The target was a subtilisin inhibitor-like protein from Kineococcus.

Target sequence: MSSSASPSGPVSASATGSSVTVTVDDGNGGRQTWELSCSADGVVAGDHPDAQNACAAIAAAKKPWAPVPKDAACTMIYGGPQTATVKGTWDGVDVDAAFNREDGCEIARWDRIAPLLQPGTPAGRGGSGGGT

Starting nanobody, numbered sequentially along the chain: QVQLQESGGGLVQAGGSLRLSCAKSGRTDSVVIMGWFRQAPGKEREFVAAILLSEGHTNYADSVKGRFTILRDKGMNTAYLQMNSLEPEDTAVYYCAAFDVDEYPYDPFSFWGQGTQVTVSS

Modelled complex:
Amino acid sequence: MSSSASPSGPVSASATGSSVTVTVDDGNGGRQTWELSCSADGVVAGDHPDAQNACAAIAAAKKPWAPVPKDAACTMIYGGPQTATVKGTWDGVDVDAAFNREDGCEIARWDRIAPLLQPGTPAGRGGSGGGT
Amino acid sequence: QVQLQESGGGLVQAGGSLRLSCAKSGRTDSVVIMGWFRQAPGKEREFVAAILLSEGHTNYADSVKGRFTILRDKGMNTAYLQMNSLEPEDTAVYYCAAFDVDEYPYDPFSFWGQGTQVTVSS
Repeated sequence: MSSSASPSGPVSASATGSSVTVTVDDGNGGRQTWELSCSADGVVAGDHPDAQNACAAIAAAKKPWAPVPKDAACTMIYGGPQTATVKGTWDGVDVDAAFNREDGCEIARWDRIAPLLQPGTPAGRGGSGGGT
Repeated sequence: QVQLQESGGGLVQAGGSLRLSCAKSGRTDSVVIMGWFRQAPGKEREFVAAILLSEGHTNYADSVKGRFTILRDKGMNTAYLQMNSLEPEDTAVYYCAAFDVDEYPYDPFSFWGQGTQVTVSS
């Protein structure tokens, strides 16, 4: 006997949609997880507190999910203990990205999408000083 | 686009001090790190100092630790390099550089000033 699962299972509207789960660890025992969906026509969904700005920041970023290249010449400046993961699909492509603030390259990568990782924080302003 | 303009270079005797300034212009909220590099004649450009504008964290080359200090103004539009106890080996063209998140991942320091000459006489 087959289950009566509706046809809405794995046939999600992934053709133009983007949907990610964001987990942020503040490095001090605090952890938050949000769901975010961004459609090509600008509609947002999920429980992310700053969804429209988060979707806009991701769309504007160059290669937001790509890791820092191993041979990059990164400034050795510490930006704080925060880490984050983003998993899901963006514009039809699988996303499994990790973020931190351990050097200048990682800080810049984080700060470019700060509205996603720190709701209420403009791009370029991430870190402990960016929150309310 | 970010534009950088250095000032404050000049001739100074060994043991003296100079303060370099680098002003960034335009709407530059996406610049997260400013730094200083230098290039002596016949040598490669080398890192001197950098500052994370939002947090004030710094990093220095070993050759300048304890003698040079990188600072920023409250508005985060200007970085300074205070150079104390100058030695003839500090003679170089000093360049300001900016790390802009909009240019990542192509080049961590994408914007550079024209340079300012520092000459330390013995």

All structures and binding outcomes here were predicted from modeled complexes, not measured.

The first design changed binder Asn59 to Ala, and its predicted binding resembled that of the starting sequence. This CDR2 side chain traded packing on target Met76 for Ile77. Nearby, binder Glu55 gained a salt bridge to target Arg101 while CDR2 lost hydrogen bonds, changes that may have balanced out. The mutation was not kept.

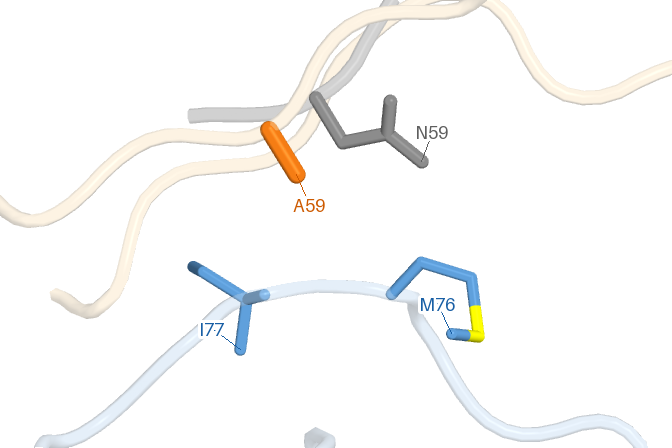
Asn59 to Ala beside target Met76 and Ile77, with the old side chain gray, the new one orange and target residues blue. Dashes in these pictures mark polar contacts in a single prediction; a bond that most other predictions lack is treated as absent in the text.

Mutating Ile33 to Phe and Asp102 to Glu was predicted to be highly unfavorable for binding. Binder Ile33, in CDR1, had rested on target Ile77 and Gly104, and Asp102, in CDR3, had formed a salt bridge with target Arg112. Both replacements were larger, but without a reliable modeled complex neither could be blamed.

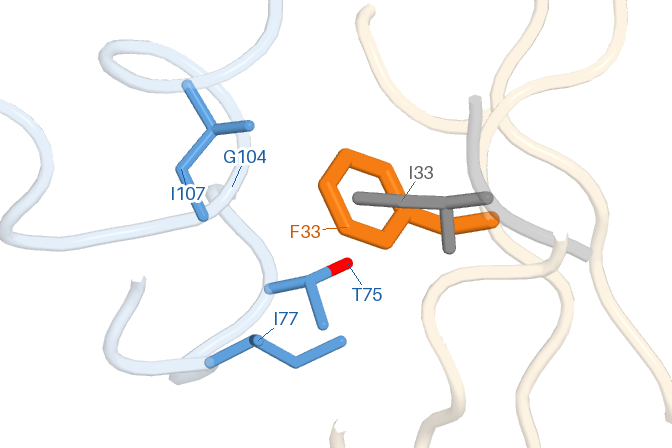
Ile33 to Phe near target Ile77 and Gly104.

The Tyr106 to Gly design was set against the parent sequence, and its computed binding was superior. The CDR3 tyrosine had only grazed target Lys63, and glycine made no lasting contact. Binder Tyr104, however, gained packing on target Ala108, so removing the ring may have let the loop settle differently. This became the parent sequence.

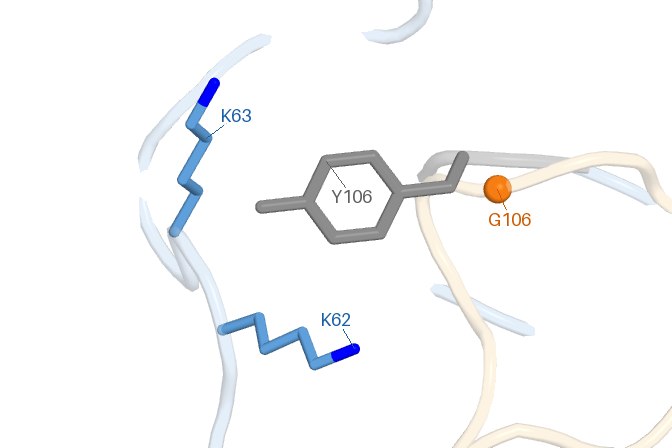
Tyr106 to Gly near target Lys62 and Lys63.

With Val101 to Leu and Tyr104 to Phe, predicted binding trailed far behind the parent sequence. In CDR3, leucine retained packing on target Ala108 and Arg112 and added a backbone hydrogen bond to the latter. Phenylalanine left target Ala108 and Arg109 for Val68, keeping Cys105. The binder shifted, bringing its Glu55 near target Asp111, a possible source of repulsion.

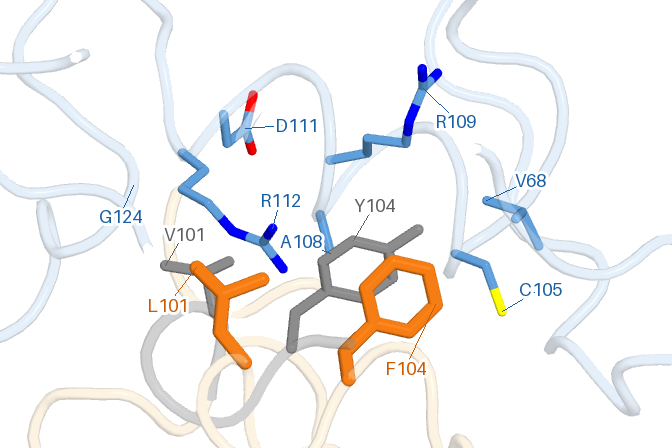
Val101 to Leu and Tyr104 to Phe near target Val68, Cys105, Ala108 and Arg112.

Pairing Tyr104 to Phe with Pro108 to Trp was strongly unfavorable for modeled binding. Binder Pro108 had only brushed target Ala73 and Cys105, and no dependable pose emerged with the bulky tryptophan. Both designs lacking the Tyr104 hydroxyl fared badly, though each carried a second mutation.

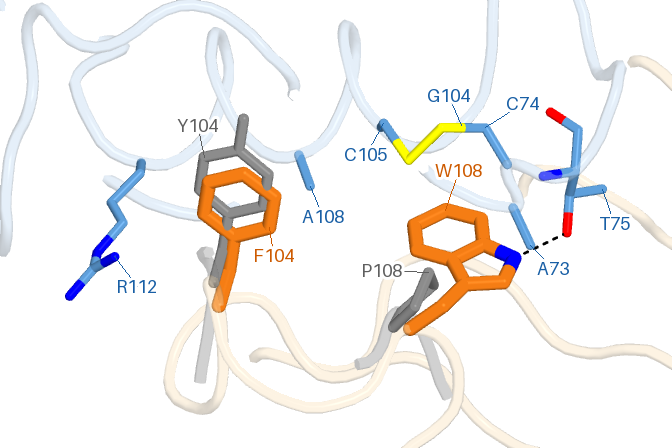
Tyr104 to Phe and Pro108 to Trp near target Ala73, Cys105 and Ala108.

When Val32 to Ile and Pro105 to Thr were tested together, predicted binding was far inferior to that of the parent sequence. The binder moved, and its CDR1 residue 32 exchanged target Asp111 and Gly124 for Ile107 and Ala108. Threonine lost the proline's contact with target Lys62, and replacing that rigid ring may have loosened CDR3.

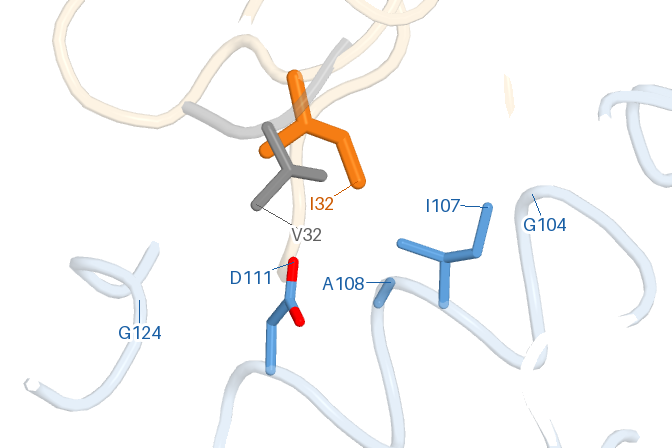
Val32 to Ile near target Ile107, Ala108, Asp111 and Gly124.

For Asn59 to Ser with Phe109 to Arg, computed binding fell far short of the parent sequence. Binder Asn59 had hydrogen bonded to the backbone of target Met76, while Phe109, in CDR3, lightly touched target Thr75. The new complex could not be modeled reliably. Since alanine had been tolerated at 59 earlier, the charged arginine was the likelier cause.

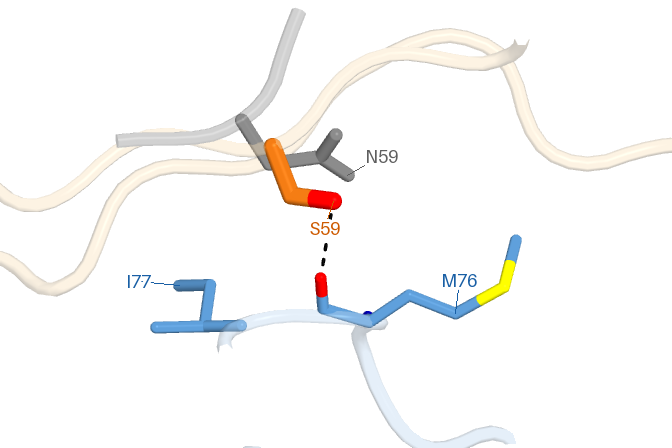
Asn59 to Ser beside target Met76 and Ile77.

Combining Val32 to Ile with Phe99 to Gln was predicted to be favorable for binding. In a shifted pose, isoleucine lay against target Ile107, Ala108 and Gly124, a surface suited to a nonpolar side chain. In CDR3, glutamine replaced aromatic packing on target Gly104, Cys105 and Ala108 with a hydrogen bond to the Gly104 backbone. Both mutations entered the parent sequence.

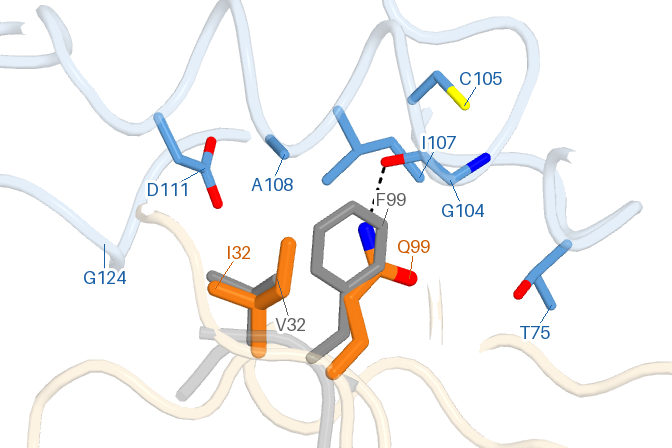
Val32 to Ile and Phe99 to Gln near target Gly104, Ile107, Ala108 and Gly124.

A design with Ala50 to Gly and Leu52 to Gln, both in CDR2, showed far weaker predicted binding than the parent sequence. Binder residue 50 made little contact either way. Leucine had packed on target Ile77 and Ile107, whereas glutamine kept only Ile77. A polar amide probably suited these greasy side chains poorly, although glycine may have contributed.

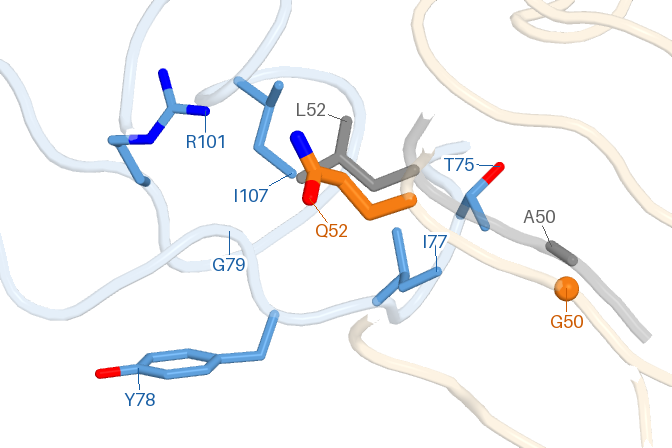
Ala50 to Gly and Leu52 to Gln near target Ile77 and Ile107.

With His57 to Phe and Gly106 to Ala, modeled binding was similar to that of the parent sequence. The CDR2 phenylalanine could not reproduce the histidine's hydrogen bond to the backbone of target Tyr78, but extended its packing from Tyr78 and Gly79 to Gly80, perhaps compensating. Alanine only skimmed target Ala73. Neither mutation was kept.

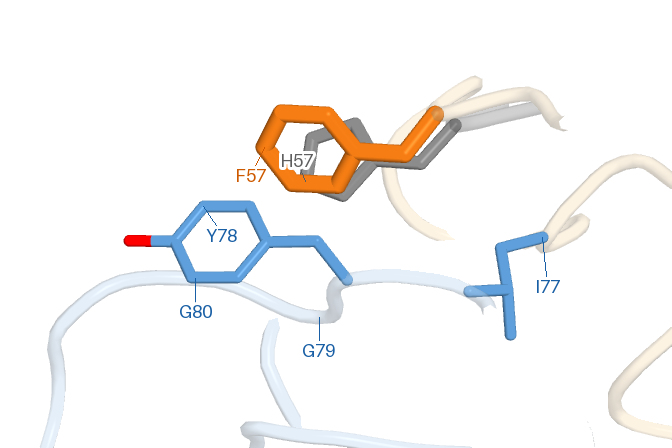
His57 to Phe beside target Tyr78, Gly79 and Gly80.

Ser30 to Leu together with Glu55 to Gly was favorable for predicted binding. In CDR1, leucine reached target Ala123, where serine had made no steady contact. Glycine gave up the glutamate's hydrogen bonds to target Ser128, but binder Ser54 gained packing on target Arg125, and Ile32 on target Asp111. The added packing may have outweighed the lost bonds, and both mutations were carried forward.

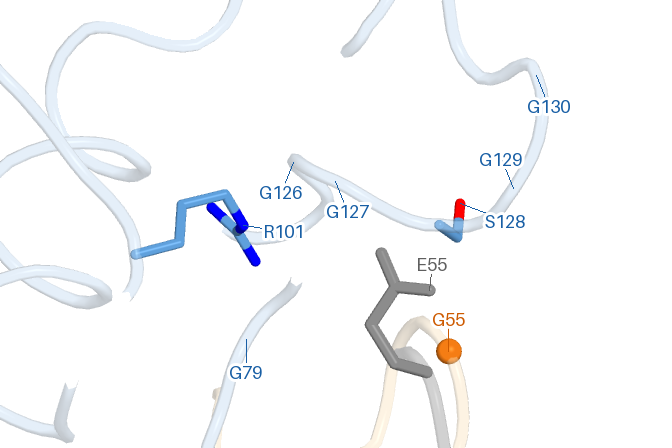
Glu55 to Gly near target Gly127, Ser128 and Gly129.

Reverting Ile32 to Val gave computed binding far inferior to that of the parent sequence. Isoleucine had spanned target Ile107, Ala108, Asp111 and Gly124, while valine reached only Asp111. This single mutation showed the value of one extra carbon in this setting, although isoleucine had not been enough alongside Pro105 to Thr.

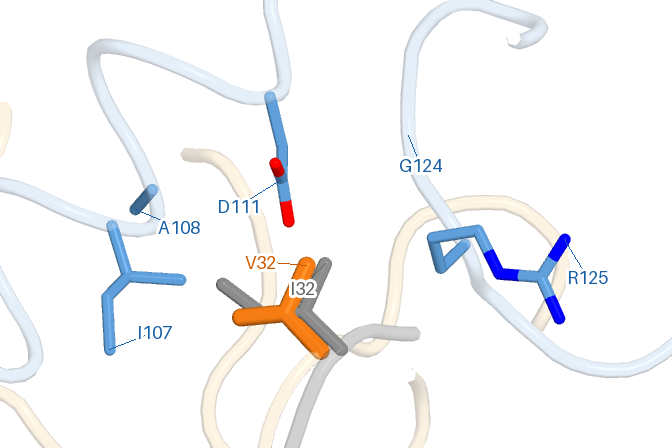
Ile32 to Val near target Ile107, Ala108, Asp111 and Gly124.

Predicted binding by the Asp102 to Asn design trailed that of the parent sequence. Both side chains made only glancing contact with target Arg112, so the local contacts explained little. Removing the charge may have weakened a longer-range attraction, and binder Leu30 and Ile32 also lost packing.

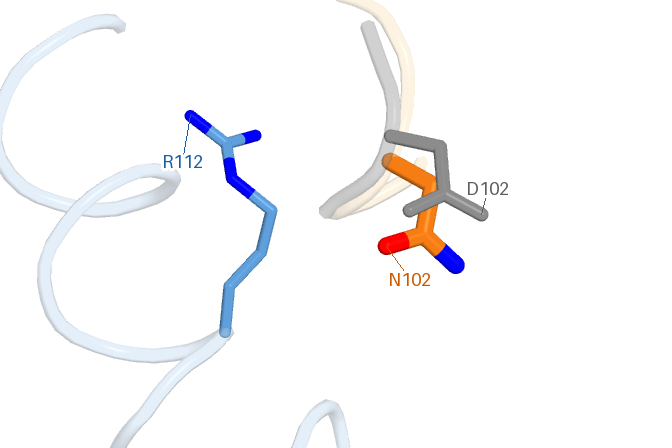
Asp102 to Asn near target Arg112.

Val101 to Ala combined with Asp102 to Asn was neutral for predicted binding. Alanine preserved the valine's packing on target Asp111 and Arg112 and its backbone hydrogen bond to Arg112. Asparagine now hydrogen bonded to target Arg112 and the Lys62 backbone, so a smaller neighbor may have let it offset the missing charge. The parent sequence stayed unchanged.

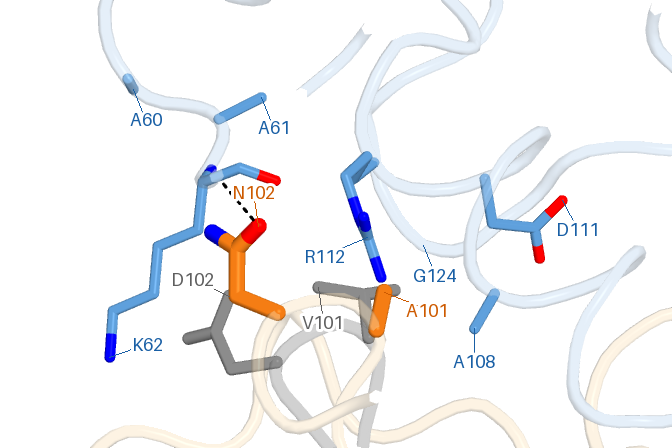
Val101 to Ala and Asp102 to Asn near target Lys62, Asp111 and Arg112.

The Asp29 to Phe design was compared with the parent sequence, and its modeled binding was inferior. This CDR1 position lost its backbone hydrogen bond to target Arg125, and the ring found no stable partner. An acidic side chain plausibly suited the arginine's surroundings better.

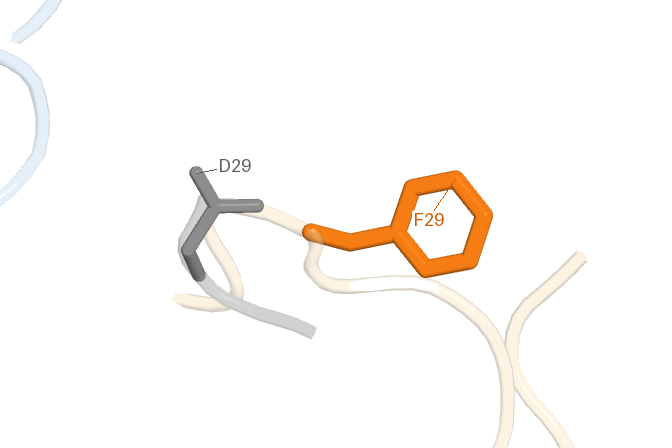
Asp29 to Phe, with the old binder laid onto the new pose.

The best design carried Ser30 to Leu, Val32 to Ile, Glu55 to Gly, Phe99 to Gln and Tyr106 to Gly. Its interface was modeled with confidence, and its predicted binding far surpassed that of the starting nanobody.

Final sequence: QVQLQESGGGLVQAGGSLRLSCAKSGRTDLVIIMGWFRQAPGKEREFVAAILLSGGHTNYADSVKGRFTILRDKGMNTAYLQMNSLEPEDTAVYYCAAQDVDEYPGDPFSFWGQGTQVTVSS

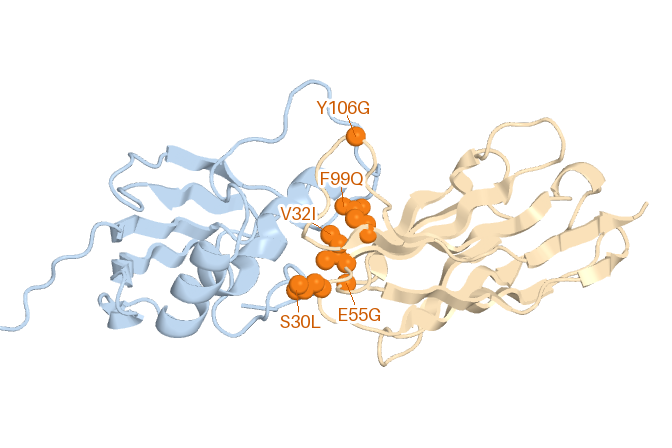
The whole final complex, with the target pale blue, the binder pale orange and side chains that differ from the start as orange spheres.

For this target, the predictions favored nonpolar packing around the helix bearing Ile107 and Ala108, most clearly from binder Ile32 and probably from Leu52, with Leu30 covering target Ala123. Polar binder side chains met exposed target backbone, Gln99 at Gly104 and Asn59 at Met76, though Asn59 was replaceable in the starting sequence. Target Arg125 and Arg112 anchored hydrogen bonds from the binder's backbone, and aspartates were preferred nearby at binder positions 29 and 102. Small residues sufficed at binder positions 55, 101 and 106.

The predictions argued against shortening binder Ile32, placing an aromatic ring at 29 or 106, or neutralizing Asp102 alone. Less certainly, because these mutations came in pairs, they discouraged extra bulk at binder positions 33, 101 and 108, polarity at 52, positive charge at 109, and replacing Tyr104 or Pro105.